The target is the Colicin D immunity protein domain-containing protein from Actinomycetota, possibly a single domain of it.

Target sequence: MGKQWWSSWVLAVTPYGVLLRLLIDGRISGEEFEVVFLPLYKKDSTQWSPEIFDVLDGLFADVDDFCSDPDLLIKVGGIDELELRRRATLAFERLSALAG

Starting nanobody, numbered sequentially along the chain: EVQLVESGGGLVQAGESLRLSCAASGSVTDIYEAGWYRQPPGKQREGVAAITSSGTAHYAESVKGRFAISKANAKNTVYLQMNSLRPEDTAVYYCKVRDGVDWYWGQGTQVTVSS

Predicted starting complex, target first:
């Protein structure tokens, strides 16, 4: 509780933690998440630790594979919003543990 | 107001190639995602190919190795190169483009492949 409490506070201050929480809680769509996340990540000059970088770069790849149109998804593949949210949950948990 | 105009359709013989273009006009900021769909005669519309904001492409199994989707962000244009065309590729082809959170459809272009 105490250590995880501190991790949650640190993650809540960072813009990635805020965005992930909004997506996980269903308060924004996958499309809304993508529109904000991609420019944020591309403009980010922070020198993250290798472990945090790996989480963020993996999340970038997941967002890039997101297909918001169900008709395309069925025929051509990619990941849907439910899968994106599952991956966002994993990324949030990893960032919380690492930032703690 | 984004408008999409497809071009490049027509009548060709089996084995030939066509290149479809889908040009976006109006207040386009970024193409985050785009796709090509087709509607064969008497059938439901189906997805053919998709391209992500970074340019990663996905294809329906029936067109893999024959079709190639691409985009030119500087021209706000999406392309579909269709090689080794078959009679079963005959359809009206539509592009669909996502600019931010909003999707837009093209008007469709007819592709007819004779045997």
């Amino acid at each position: 509780m105490g250590k995880q409490w501190w991790s949650s506070w640190v993650l809540a201050v960072t813009p990635y933690g805020v965005l992930l929480r909004l997506l996980i809680d269903g308060r924004i769509s996958g499309e809304e998440f993508e529109v904000v996340f991609l420019p944020l990540y591309k403009k980010d000059s922070t020198q993250w630790s290798p472990e945090i970088f790996d989480v963020l770069d993996g999340l970038f790849a997941d967002v890039d594979d997101f297909c918001s149109d169900p008709d395309l998804l069925i025929k051509v593949g990619g990941i849907d919003e439910l899968e994106l949210r599952r991956r966002a949950t994993l990324a949030f948990e990893r960032l919380s543990a690492l930032a703690g | 107001e984004v408008q999409l105009v497809e071009s490049g359709g027509g009548l060709v013989q089996a084995g030939e190639s066509l290149r479809l273009s889908c040009a976006a006009s109006g207040s386009v900021t970024d193409i985050y995602e785009a796709g090509w769909y087709r509607q064969p005669p008497g059938k439901q519309r189906e997805g053919v190919a998709a391209i992500t904001s970074s340019g990663t492409a996905h294809y329906a199994e029936s067109v893999k190795g024959r079709f190639a989707i691409s985009k030119a962000n500087a021209k706000n244009t999406v392309y579909l190169q269709m090689n080794s065309l078959r009679p079963e590729d005959t359809a009206v082809y539509y592009c669909k483009v996502r600019d931010g959170v909003d999707w837009y459809w093209g008007q469709g272009t007819q592709v007819t492949v004779s045997s």

All structures and binding effects here are computed predictions that would need confirming by experiment.

Round 1 tries K96R+R98E+G100N, and the call is that predicted binding is down. In the starting binder's CDR3, K96 and R98 form salt bridges with target D69 and E34 respectively, while G100 only grazes target V35. The variant cannot be placed reliably on the target. Putting a negative charge beside target E34 is a plausible cause, but the edits are not tested separately.

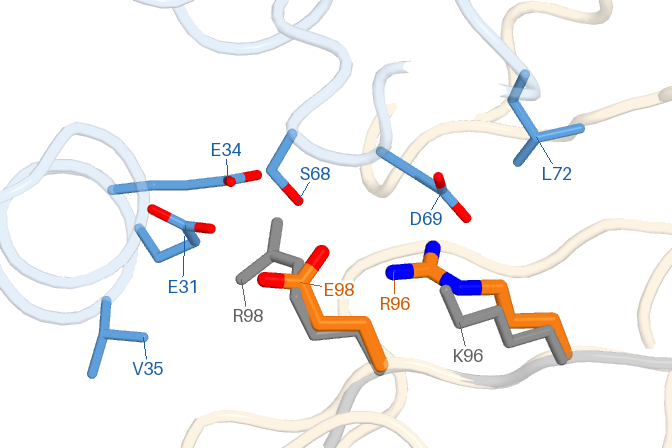
R98E and K96R on the earlier design's pose near target E31, E34 and D69, with old side chains gray, new ones orange and target residues blue. In every panel, a dashed line is a polar contact in that particular model; the discussion ignores those that don't recur across predictions.

In round 2, the H58K variant wins on predicted affinity by a wide margin and becomes the current lead. Binder H58, in CDR2, hydrogen-bonds to target D65 and rests against target V76. Lysine keeps the V76 contact, forms a salt bridge with D65 and hydrogen-bonds to its backbone. Longer than histidine and more reliably charged, it likely suits this acidic spot better.

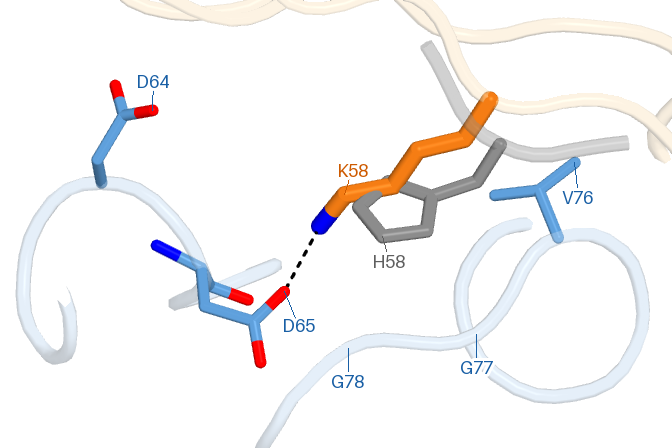
H58K beside target D64, D65 and V76.

A quick pass on Y32D+T52L+S54D in round 3: it seems to hurt predicted binding badly. Binder Y32, in CDR1, lies against target E34, V35 and L38, while T52 and S54 in CDR2 hydrogen-bond to target D64. No dependable model of the new complex emerges. The edits remove a ring and hydrogen-bond donors while bringing acids toward acids, and any of these changes could contribute.

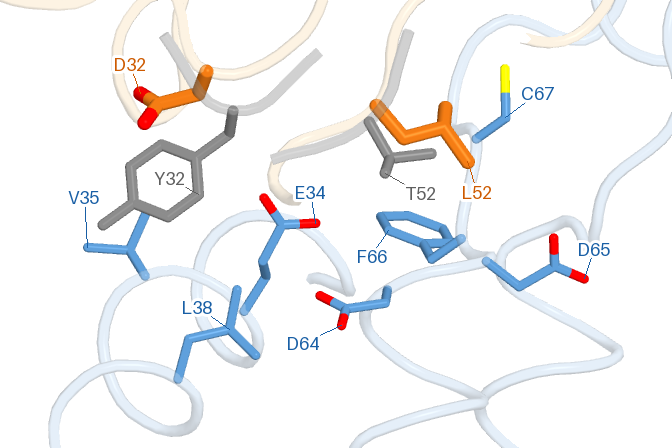
T52L and Y32D with target E34, V35, L38 and D64.

Relative to the current lead, G35R in round 4 is expected to bind far worse. Binder G35, in CDR1, makes only marginal contact with target L72, and the variant's binding position is uncertain. Glycine has no side chain, so there may be no room here for arginine.

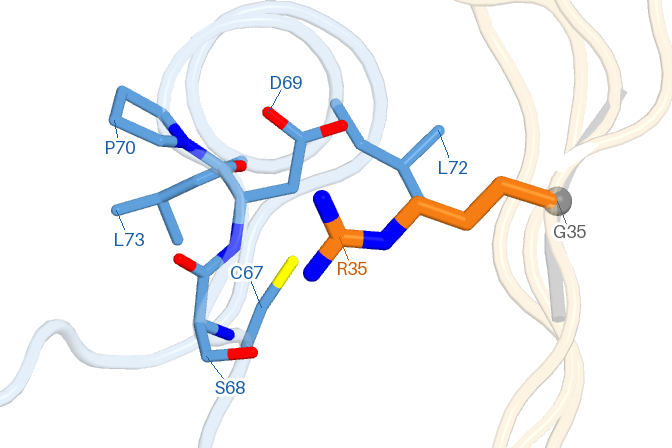
G35R on the earlier design's pose, near target S68, D69 and L72.

In round 5, S53F appears to improve predicted binding, and it joins H58K in the current lead. Serine at this CDR2 position only skims target E34, L38, K42 and D64. Phenylalanine settles against L38 and K42, and its backbone hydrogen-bonds to D64. The ring probably covers nonpolar surface that serine leaves open, since even lysine offers a stretch of hydrocarbon.

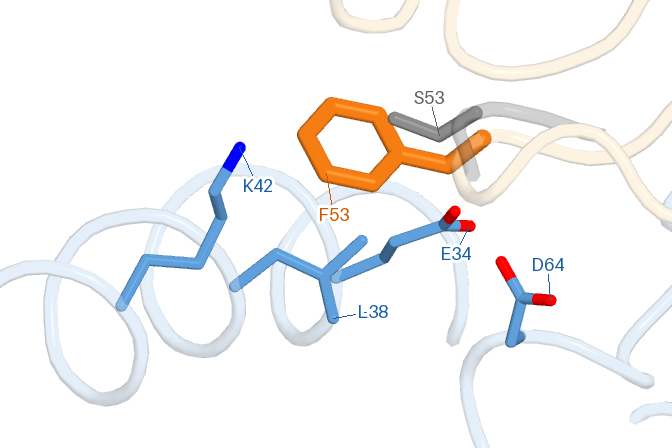
S53F among target E34, L38, K42 and D64.

The summary for round 6, R98K, is that predicted binding moves downward. Lysine keeps this CDR3 position's contact with target E31 and its salt bridge with target E34, so the local contacts do not explain the drop. Elsewhere, binder Y32 loses its packing against target L38, which may reflect a small shift in fit.

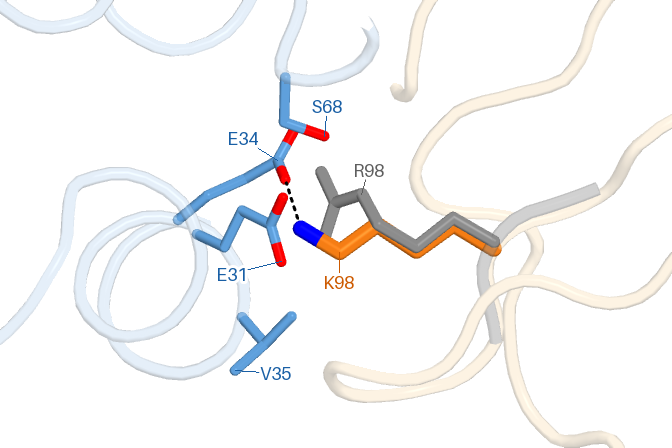
R98K near target E31, E34 and V35.

Here is the call for F53I in round 7: predicted binding is sharply down. Isoleucine still meets target L38, but the packing against target K42 and the backbone hydrogen bond to target D64 disappear. Being hydrophobic is apparently not enough, and this shorter, branched side chain may lack the ring's reach.

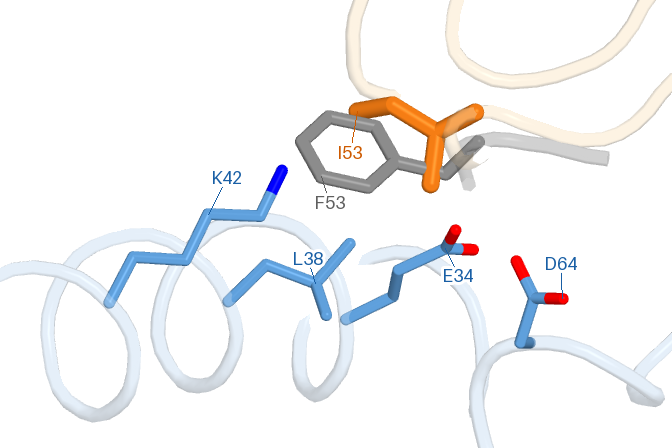
F53I with target L38, K42 and D64.

Against the current lead, round 8's F53L+Y59I+W103V variant loses heavily on predicted affinity. Binder L53 keeps target L38 and the backbone bond to target D64 but gives up target K42. CDR2 position 59 stays peripheral. In CDR3, W103 hydrogen-bonds to target S68 and leans on target D69, whereas valine makes no lasting contact. The smaller side chains at 53 and 103 may both cost something, and new contacts elsewhere do not compensate.

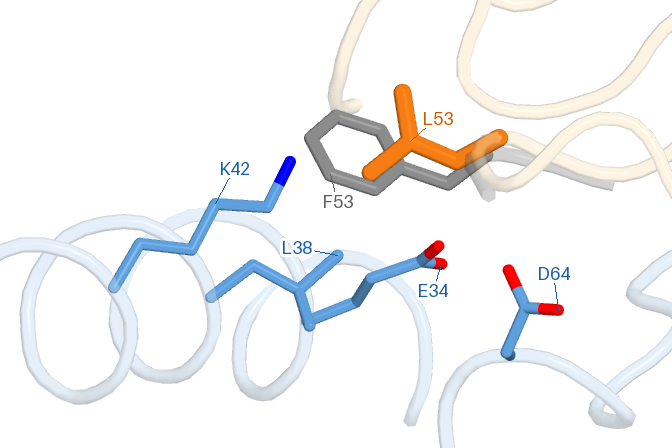
F53L with target L38, K42 and D64.

At a glance, R98G in round 9 seems to hurt modelled binding severely. Glycine removes the side chain that lies along target E31 and pairs with target E34, and the variant has no trustworthy bound arrangement. It may also loosen CDR3. Together with R98K, this suggests that arginine's shape matters as well as its charge.

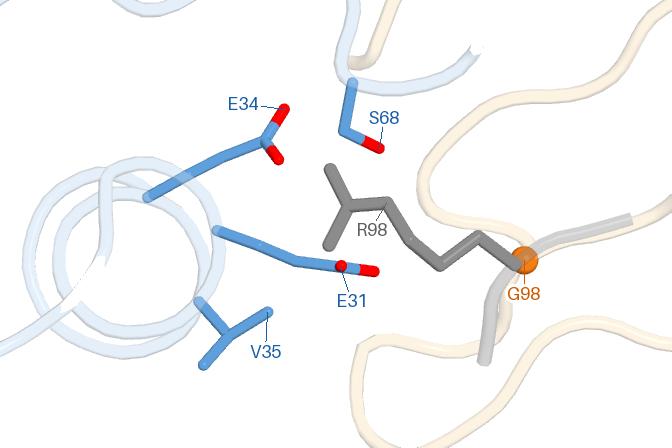
R98G near target E31, E34 and V35.

Round 10's E33Y+F53R+K58Y is predicted to bind far worse than the current lead. Binder E33, in CDR1, touches target C67 and hydrogen-bonds to target S68, despite sitting near the like charge of target E34. The edits put those contacts at risk and remove both the ring at binder 53 and the charge at 58. The new complex is too uncertain to show which matters most.

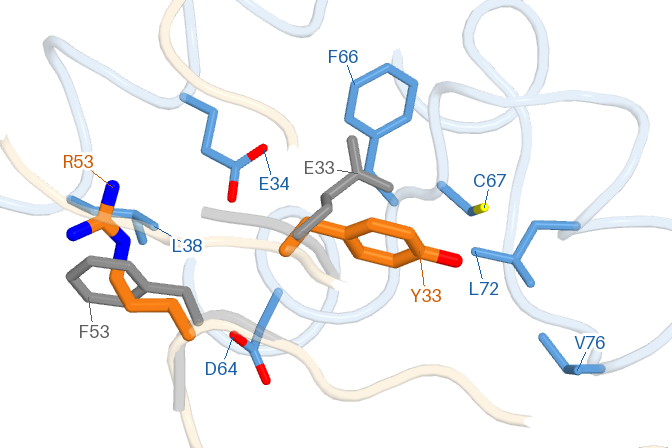
E33Y and F53R on the earlier design's pose, near target E34, L38, D64 and C67.

In round 11, T29S+K58H+V101R appears to impair predicted binding greatly. CDR1 position 29 has no stable target contact either way. Binder H58 gives up the salt bridge and backbone bond to target D65. In CDR3, V101 lies across target E31, E32 and V35, while arginine engages only E32, adding a salt bridge. Round 2 makes the reversal at 58 a likely contributor.

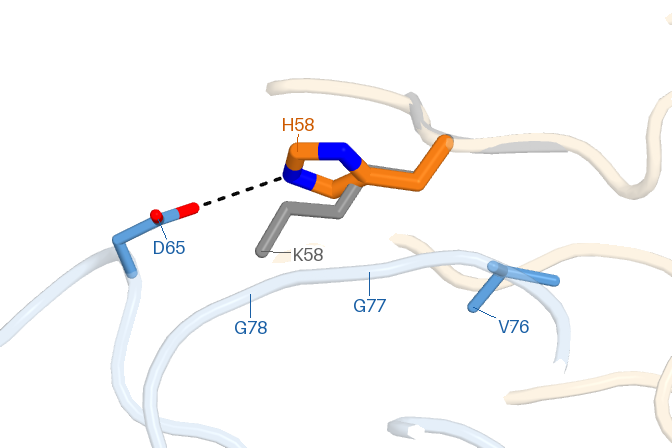
K58H beside target D65, V76 and G77.

For E33W+Y59M+W103H in round 12, the predicted direction of binding is downward. Binder W33 trades the hydrogen bonds to target S68 for broader packing over target C67, D69 and L72. Binder H103 also leaves S68, bonding to target E31 instead, and binder M59 stays at the fringe. Extra packing may not repay the lost hydrogen bonds, which include the one from binder K58 to the backbone of target D65.

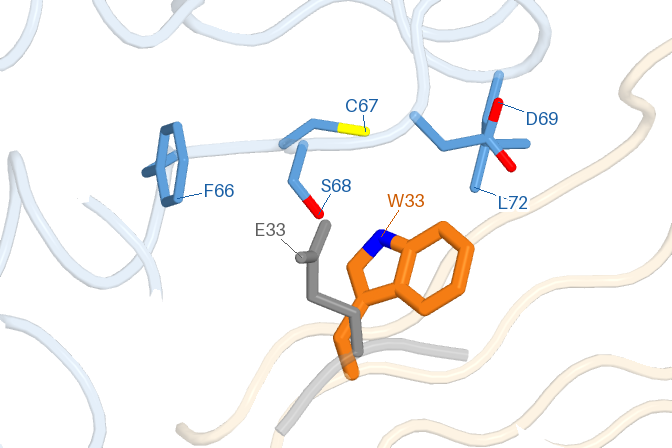
E33W with target C67, S68, D69 and L72.

The call for K58E in round 13 is that computed binding is far down. Glutamate still rests against target V76, but it faces target D65 with a matching negative charge, and the salt bridge and backbone bond are gone. Because the packing survives, the result points to charge as the main requirement here.

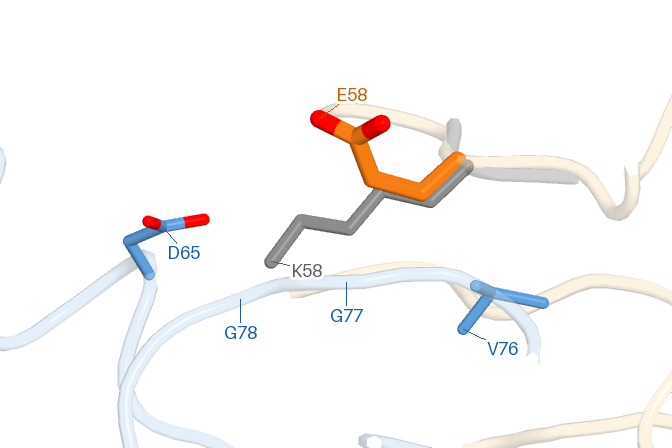
K58E beside target D65, V76 and G77.

In round 14, the Y32F+T56R+Y59F variant wins on predicted affinity, and all three edits enter the current lead. Binder F32 keeps target E34, V35 and L38 and adds P39, a largely nonpolar patch suited to a ring. In CDR2, T56 by now only brushes target D64, whereas arginine forms salt bridges with target D64 and D65. Binder F59 remains marginal, and binder K58 gains a hydrogen bond to the backbone of target G77. Better packing and charge pairing may both help, but no edit can be credited alone.

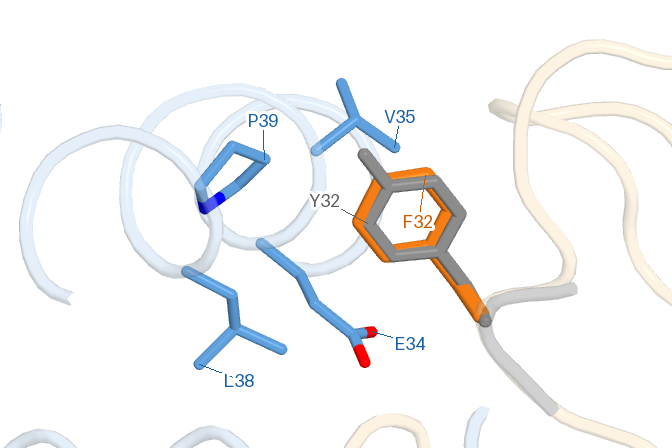
Y32F with target E34, V35, L38 and P39.

A quick pass on F32T in round 15: it seems to hurt predicted binding a great deal. Phenylalanine spans the target helix at E34, V35, L38 and P39, while threonine holds none of these contacts. The small side chain probably cannot cross the gap.

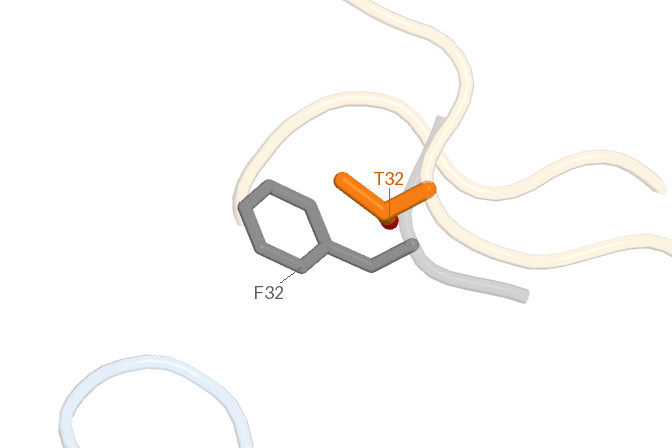
F32T, with the old binder laid onto the new pose.

Relative to the current lead, K58H in round 16 is expected to bind much worse. Histidine keeps a hydrogen bond to target D65 and contact with target V76, but loses the salt bridge and the bonds to the target backbone at D65 and G77. Binder R56 apparently cannot stand in for the lysine, although it also pairs with D65.

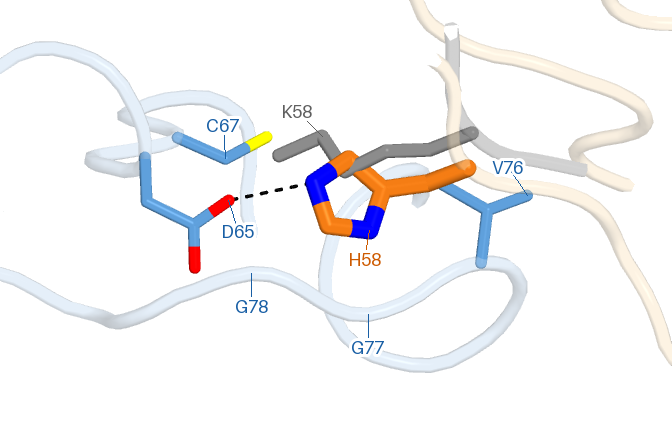
K58H near target D65, C67, V76 and G77.

In round 17, F32R+R56K+V101Y appears to impair predicted binding strongly. Binder R32 scarcely engages the target helix that phenylalanine covers, and binder K56 pairs with target D65 but no longer with D64. Binder Y101 meets the same target residues as valine. Elsewhere, binder E33 and R98 lose their packing against target C67 and E31 respectively. The changes at 32 and 56 are plausible causes, though neither is isolated.

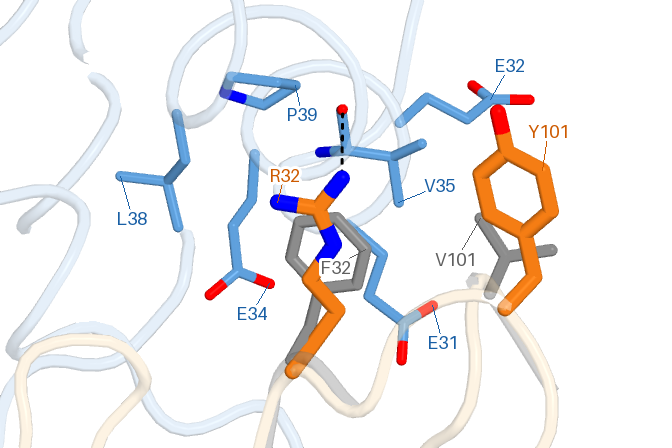
F32R and V101Y with target E31, E32, V35, L38 and P39.

The best design overall is the one from round 14, carrying Y32F+S53F+T56R+H58K+Y59F. It is predicted to bind far better than the start, with a confidently modelled interface.

Final sequence: EVQLVESGGGLVQAGESLRLSCAASGSVTDIFEAGWYRQPPGKQREGVAAITFSGRAKFAESVKGRFAISKANAKNTVYLQMNSLRPEDTAVYYCKVRDGVDWYWGQGTQVTVSS

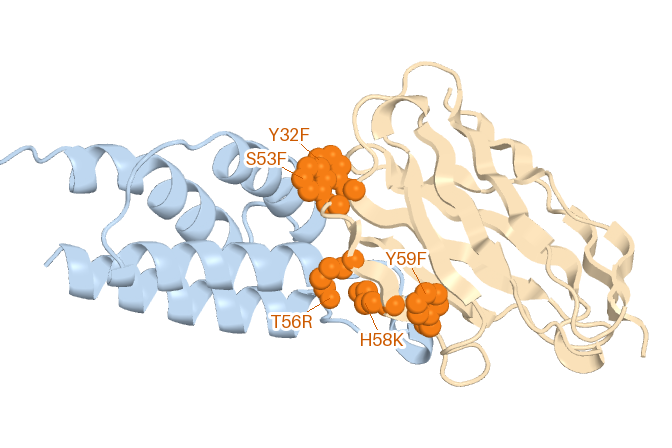
The whole final complex, with the target pale blue, the binder pale orange and side chains that differ from the start as orange spheres.

The predictions favor a binder that meets this acidic target with well-placed positive charges. The clearest cases are lysine at binder 58, facing target D65, and arginine at binder 98, facing target E34, where even lysine does worse. Binder R56 against target D64 and D65, and binder K96 against target D69, fit the pattern, though neither is tested alone.

They also favor aromatic rings at binder 32 and 53, covering the target helix around L38. The best design keeps its hydrogen bonds from binder T52 and S54 to target D64, and from binder E33 and W103 to target S68, although support for these comes only from combined edits. The models argue against an acid or histidine at binder 58, small side chains at 32 or 98, isoleucine in place of the ring at 53, and arginine in place of G35.